The target is Activator of Hsp90 ATPase homologue 1/2-like C-terminal domain-containing protein.

Target sequence: MITVQTQVNAPLETVWEYWTNPKHVLHWNHASADWHTTKATNQLELHGTFCYTMAAKDGSFSFDFGGQYTLINPQKNLHFTLADHRTVQIAFENTPNGVIITETFEPENQNSHELQQAGWQAILDNFKKYTEQTQN

Starting minibinder: MSFQEQMDELMRAAERLRRSLPNERARERLRRMMDIVVEFFTFATAADASSFLDFLDHQLDEFEELMSERDYRVVRRIIRRFQFFVSNL

Predicted structure:
Amino acid sequence: MITVQTQVNAPLETVWEYWTNPKHVLHWNHASADWHTTKATNQLELHGTFCYTMAAKDGSFSFDFGGQYTLINPQKNLHFTLADHRTVQIAFENTPNGVIITETFEPENQNSHELQQAGWQAILDNFKKYTEQTQN
Amino acid sequence: MSFQEQMDELMRAAERLRRSLPNERARERLRRMMDIVVEFFTFATAADASSFLDFLDHQLDEFEELMSERDYRVVRRIIRRFQFFVSNL
Repeated sequence: MITVQTQVNAPLETVWEYWTNPKHVLHWNHASADWHTTKATNQLELHGTFCYTMAAKDGSFSFDFGGQYTLINPQKNLHFTLADHRTVQIAFENTPNGVIITETFEPENQNSHELQQAGWQAILDNFKKYTEQTQN
Repeated sequence: MSFQEQMDELMRAAERLRRSLPNERARERLRRMMDIVVEFFTFATAADASSFLDFLDHQLDEFEELMSERDYRVVRRIIRRFQFFVSNL
């Protein structure tokens, strides 16, 4: 299991809304400036699915990143499985210094674990930046 | 040699080639391809393999037009190694 983490200086309700609402996902779900998310859907319920279309800005390649929820504990936990059945667990912890977001995921065993950790962390860092800049 | 070590070696080879290319369009195209390769191996799955192989084939066509024959042979070898990795996902 690989773990990435950030702390977001925003109210828990805002962090949860920006994480789960597709209109916000479109703005933060990318690991580098050359990528964007062009479509997002999120059926936020047990056994519901989410799907984010991640695309290179030059139009040369895109793919869907998605999963199916196995646990939803509002403003506390999201568990889901990815299309290849790897598990992901997300925890939201409200603290006096902000909301700590911890993502723990099963890595793809044939791909570099360091690349996977860096990419998942980069998206999480973009979420922090987007949320802190957009709230209000 | 591990997958991660082979990937690192390919990334370094691609960067060495990019720095040596005389044509700015070729340098920028190679930079963009490598960003997409990194994204694919970070977030995509075997379900995306066929479309990614098509993407790599298209890059070969574009590089053939943008590079000298010698530089094109170098990038082709790098891309063929990425195609090998994708085929074994």

All structures and binding outcomes here were computed, and none was measured.

After R31D/T45W in round 1, the binder was predicted to bind far more loosely, and the starting design remained the reference, the best design so far. On binder helix 2, R31 had formed a salt bridge with target D34, whereas aspartate, which shares D34's charge, found no steady partner. In the loop after that helix, the bulky W45 only grazed target A83, D84 and Q110. Binder D35 also lost its hydrogen bonds to target S32 and W35. Either substitution could have been responsible.

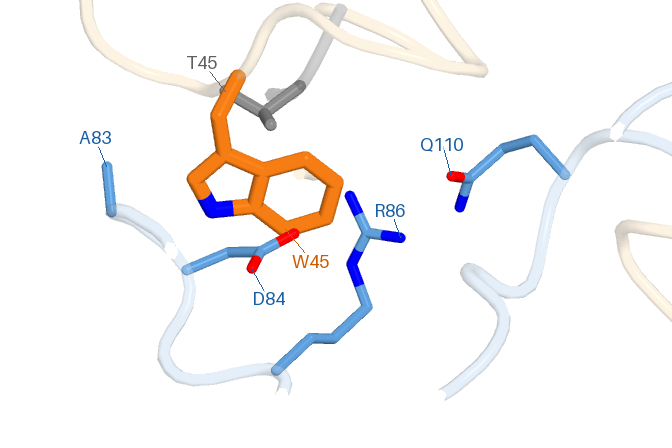
T45W near target A83, D84, R86 and Q110, with the old side chain in gray, the new one in orange and target residues in blue. Only one of the repeated predictions is pictured each time, with dashes for its possible hydrogen bonds; the description keeps to bonds found in a majority of the models.

Of the reference and round 2's M7N/T42N variant, the better predicted binder was the variant, which became the new reference. On binder helix 1, M7 had only brushed target L115, but N7 hydrogen-bonded to the backbone of target Q110. On helix 2, N42 replaced threonine's faint contacts by resting against target Q116 and hydrogen-bonding to W120, with a backbone hydrogen bond to R86 as well. Asparagine can both donate and accept hydrogen bonds, which probably suited these polar partners.

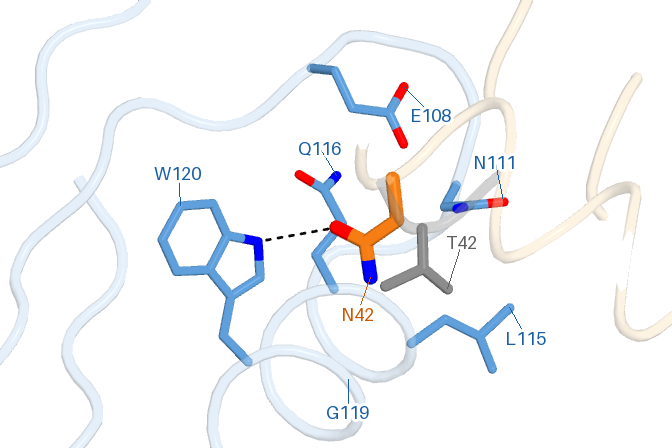
T42N among target N111, L115, Q116 and W120.

In round 3's modelled complex, D35A/F41K bound about as favorably as the reference and was not kept. Alanine removed a like-charge pairing between binder D35 and target D34, while its backbone hydrogen-bonded to target W35. Binder K41 traded phenylalanine's contact with target Q110 for hydrogen bonds to N111 and contact with L115. Position 41 apparently did not require a ring.

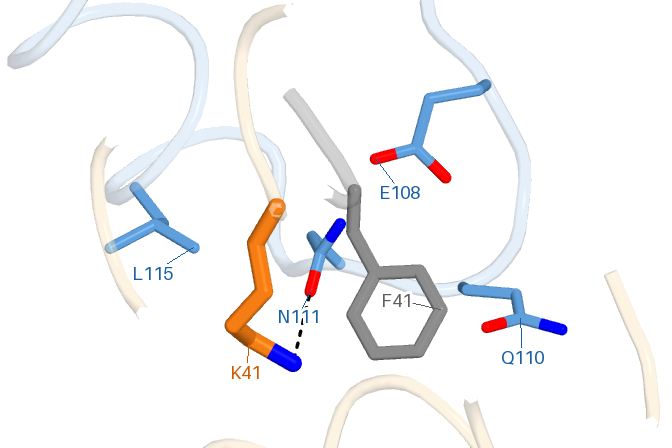
F41K beside target Q110, N111 and L115.

With F3K/D48N in round 4, predicted binding was about as before, and the reference stood. Binder position 3, on helix 1, only skimmed target N109 and Q110 with either side chain. On helix 3, N48 lay against target F63 just as aspartate had, suggesting that this contact did not depend on charge.

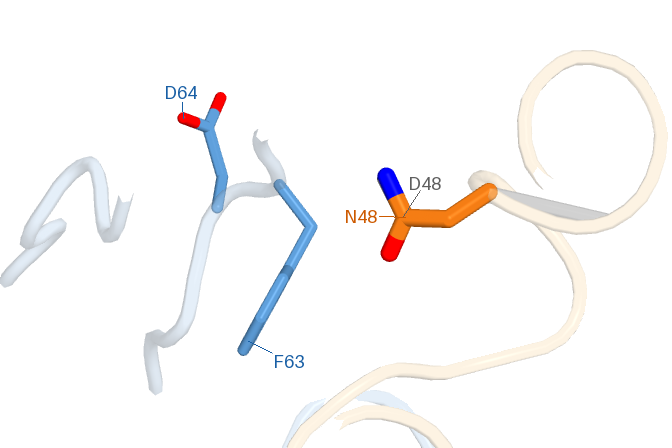
D48N next to target F63 and D64.

After R32Y/F43V in round 5, the binder was expected to bind far more loosely, and the pair was dropped. Binder Y32 hydrogen-bonded to target D58 and S60 but gave up arginine's salt bridges to D34 and D58. Near the end of binder helix 2, F43 had nestled among target F63, F65, W120 and I123, a largely aromatic pocket. The shorter valine reached only F63 and F65. Both the lost charge pairing and the underfilled pocket were plausible costs.

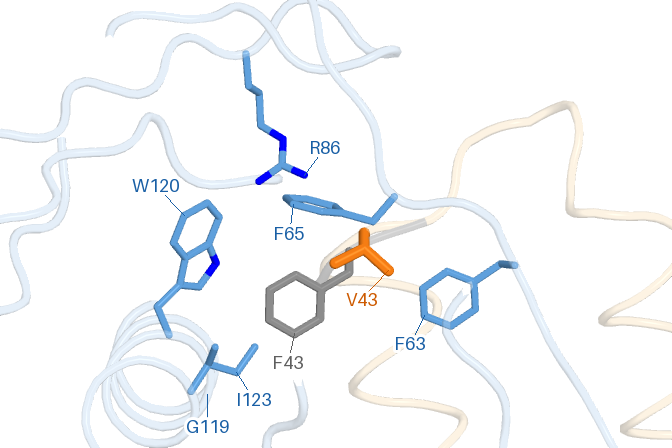
F43V facing target F63, F65, W120 and I123.

Between the reference and round 6's R31H/E39L, the predictions favored neither, so nothing was carried forward. Binder H31 lost the salt bridge to target D34. Further along helix 2, L39 kept glutamate's contact with target W35 but not with F63. The salt bridge from position 31 therefore looked dispensable, unless the leucine had compensated for it.

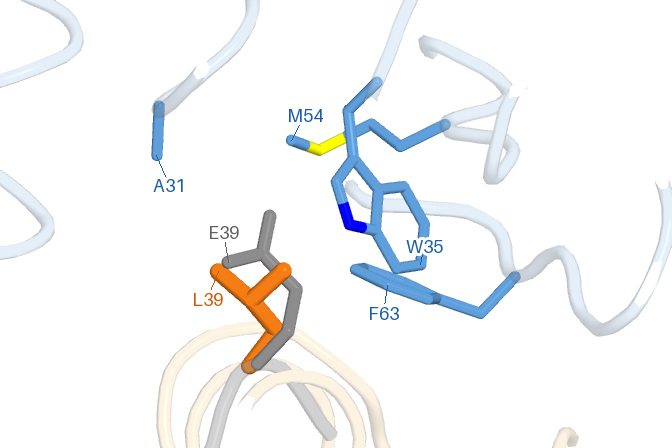
E39L near target W35 and F63.

In round 7's model, F43L/A44E bound far less favorably than the reference and was set aside. Binder L43 touched target M54, F63, F65 and W120 but fell short of I123. In the adjoining binder loop, A44 had sat against target F63, which E44 hardly reached. Leucine may have filled the pocket incompletely, and a carboxylate is a poor substitute for a methyl group beside a nonpolar ring.

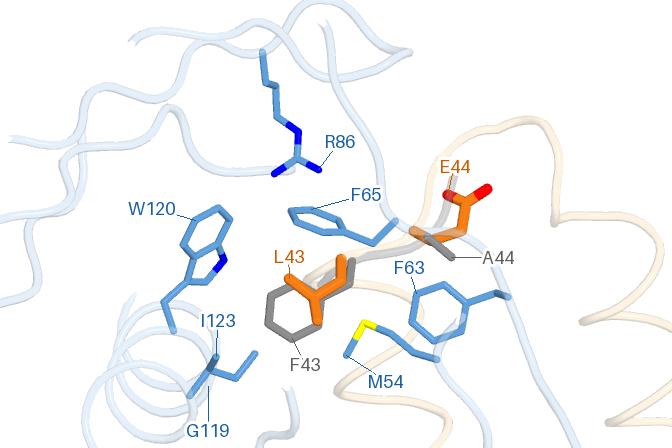
F43L/A44E with target M54, F63, F65, W120 and I123.

With F43I/F85A in round 8, the binder was predicted to hold the target far more loosely, and the reference was retained. Binder I43 met target M54, F63 and F65 but lost W120 and I123. On binder helix 4, A85 gave up most of phenylalanine's contact with target Q110. Every aliphatic replacement for F43 had lost I123 and fared poorly, which suggested a need for the ring's reach, though each had come with a second substitution.

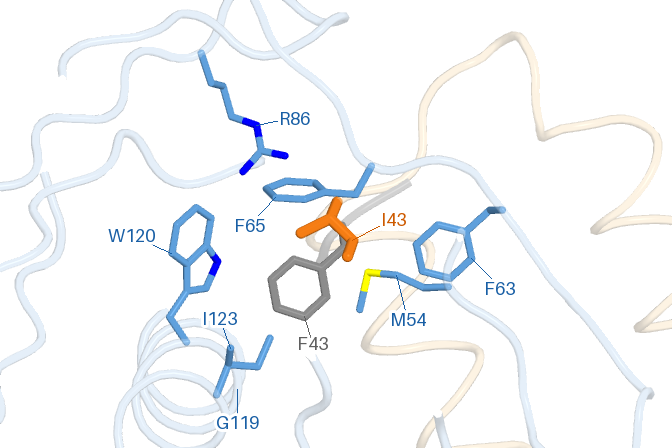
F43I opposite target M54, F63, F65, W120 and I123.

After F3L/M11L in round 9, the binder was predicted to bind more tightly, and this variant became the reference. Both leucines sat on binder helix 1 and scarcely met the target, L3 near N109 and Q110, and L11 near L115 instead of N111. Their own contacts did not explain the gain. Nearby, binder Q4 gained a hydrogen bond to the backbone of target E108 and binder N7 gained one to N111, so the helix may have settled better against that target loop. The improvement came even though binder N42 lost its bonds to target R86 and W120.

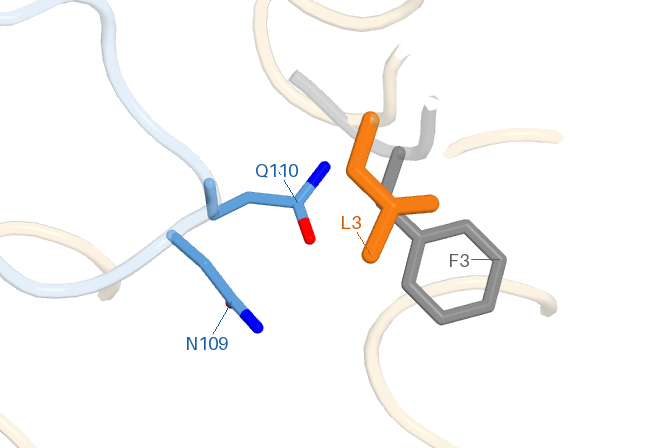
F3L beside target N109 and Q110.

Of the reference and round 10's R31K/F41E, the reference was by far the better predicted binder and stayed in place. Binder K31 kept the positive charge but not the salt bridge to target D34. Binder E41 hydrogen-bonded to target Q110, while binder V38 and F85 lost their contacts with target L115 and Q110, respectively. Since lysine at 41 and a lost bridge at 31 had each been tolerated, suspicion fell on the new negative charge, possibly because target E108 lay nearby.

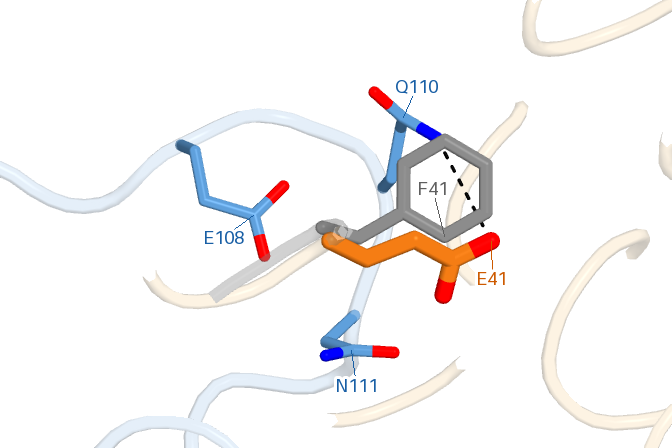
F41E near target E108, Q110 and N111.

As modelled in round 11, R32Q/F52Y bound far less favorably than the reference and was discarded. The neutral Q32 lost the binder's salt bridge from that position to target D58. On binder helix 3, Y52 leaned on target F61 as phenylalanine had. Both variants lacking R32 had now fared badly, pointing to its charge, although a cost from the tyrosine hydroxyl could not be excluded.

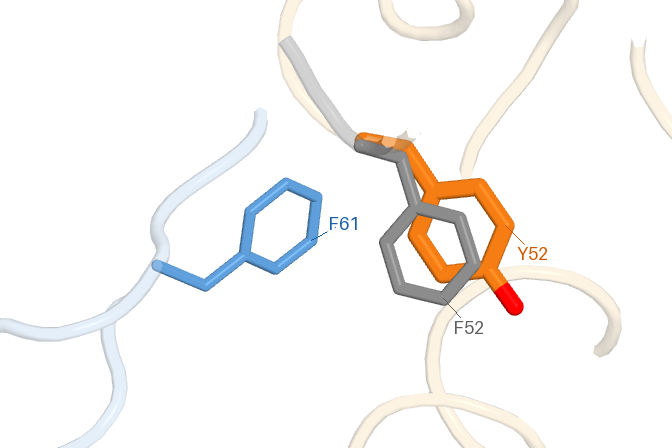
F52Y against target F61.

With I36T/E39I in round 12, predicted binding tightened, and the variant took over as the reference. The partners on the target were unchanged: W35 and F61 for binder T36, and W35 and F63 for binder I39. Isoleucine presumably suited those rings better than a charged glutamate, and unlike the earlier leucine it kept contact with F63. Binder D35 also regained its hydrogen bond to target S32, and binder N42 its bonds to target R86 and W120. The two substitutions' shares could not be separated.

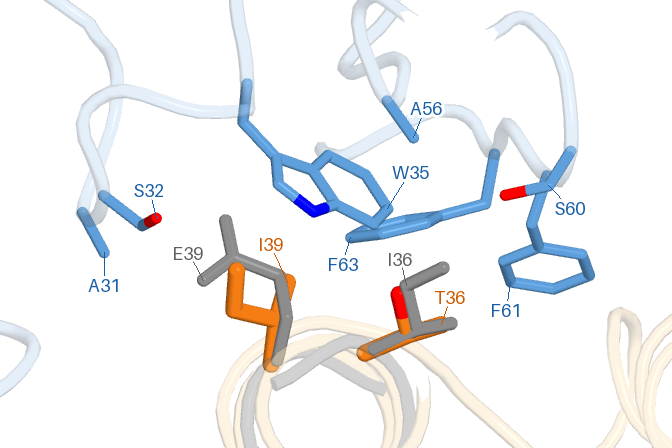
I36T/E39I facing target W35, F61 and F63.

After R29K/R31Y in round 13, the binder was expected to bind much as before, and the reference was unchanged. On binder helix 2, K29 lost arginine's salt bridge to target D58, and Y31 lost the one to D34. These bridges seemed to add little, perhaps because exposed charges are already well satisfied by water and binder R32 was still present.

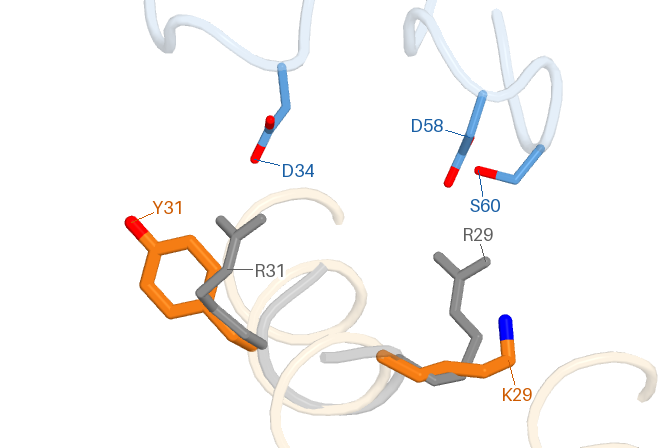
R29K/R31Y near target D34, D58 and S60.

Neither the reference nor round 14's V38I/F52L was the clearly better predicted binder, so the reference stayed. On binder helix 2, I38 kept the backbone hydrogen bond to target N111 and added contact with L115. Binder L52 still rested on target F61, suggesting that a nonpolar side chain could serve there without being aromatic.

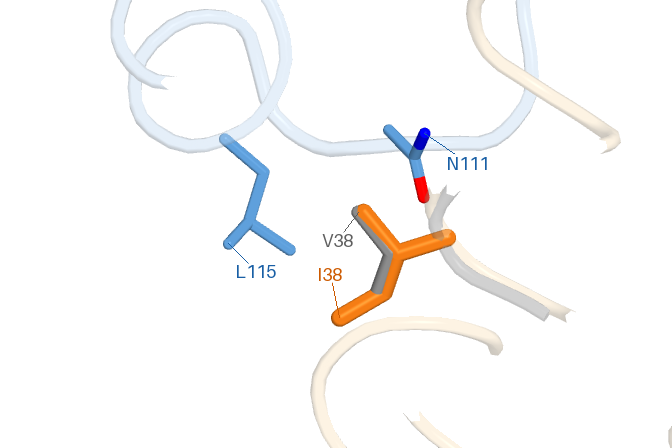
V38I alongside target N111 and L115.

In round 15's computed complex, R31H/A44M bound far less favorably than the reference and was not adopted. Binder H31 again lost the bridge to target D34, a change tolerated before, so methionine was the likelier cause. Binder M44 merely grazed target F63, D84 and R86, losing alanine's close fit against F63. Because an uncharged side chain had now done as poorly as glutamate, size looked like the problem.

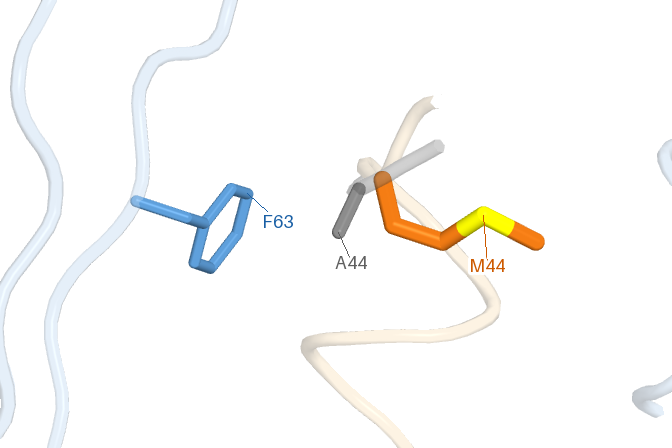
A44M beside target F63.

With V38I/F43Y in round 16, predicted binding stayed about level, and the reference was kept. Binder I38 again reached target L115. Binder Y43 preserved all of phenylalanine's contacts, with target A31, M54, F63, F65, W120 and I123, and added hydrogen bonding to the target backbone at G119 and W120. This supported the view that the pocket favored an aromatic ring, with the hydroxyl bringing no evident gain.

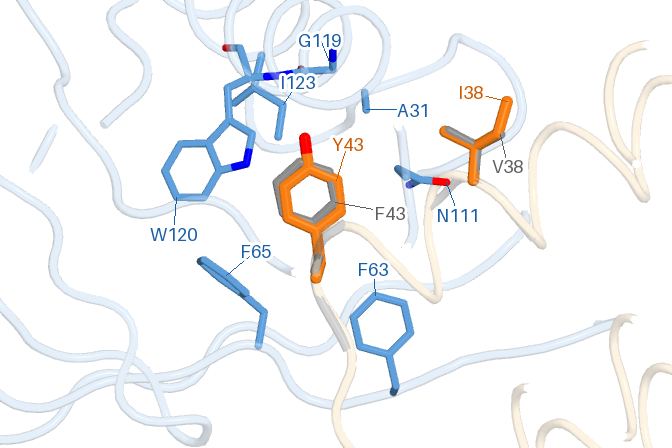
V38I/F43Y with target F63, F65, N111, G119, W120 and I123.

After N42L/A44L in round 17, the binder was predicted to bind more loosely, and the reference held. Binder L42 kept the backbone hydrogen bond to target R86 and the contact with Q116, but could not hydrogen-bond to W120. Binder L44 lost its contact with target F63. The W120 bond had disappeared in other rounds without apparent harm, so enlarging A44 was the more consistent explanation.

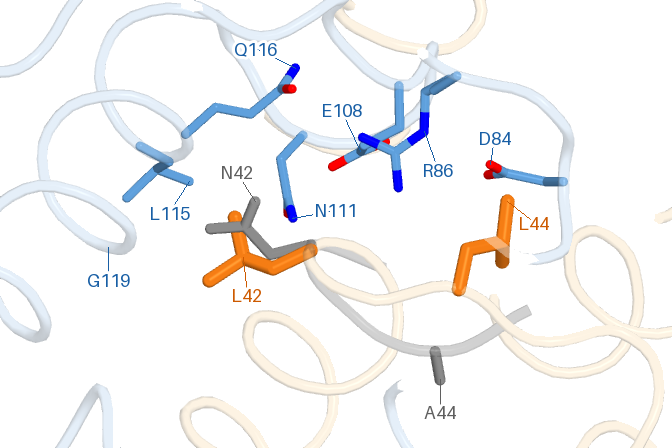
N42L/A44L near target D84, R86 and Q116.

The best design overall was the reference from round 12, carrying F3L/M7N/M11L/I36T/E39I/T42N. It was predicted to bind far better than the starting design, with a confidently modelled interface.

Final sequence: MSLQEQNDELLRAAERLRRSLPNERARERLRRMMDTVVIFFNFATAADASSFLDFLDHQLDEFEELMSERDYRVVRRIIRRFQFFVSNL

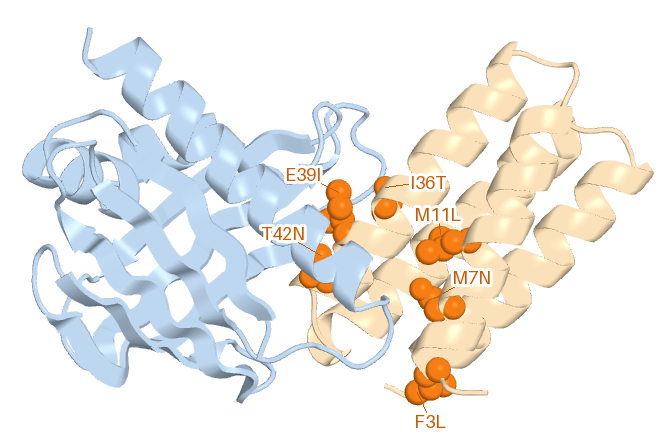
The whole final complex, with the target in pale blue, the binder in pale orange and side chains that differ from the start as orange spheres.

Although substitutions were only tested in pairs, the predictions favor an interface built around binder helix 2. They favor phenylalanine or tyrosine at binder position 43, in the target pocket formed by F63, F65, W120 and I123, and a small alanine at 44 against target F63. Binder T36 and I39, with nonpolar residues at 40, 52 and 55, cover the target's aromatic surface of W35, F61 and F63. Around this core, the predictions favor binder R32 opposite target D58, binder amides at 4 and 7 along the target loop from N109 to S112, and binder N42 near target Q116 and W120. Binder positions 29 and 31 appear more forgiving. The changes to avoid on the binder are an aliphatic residue at 43, a larger one at 44 and, less certainly, an acid at 41 or loss of the positive charge at 32.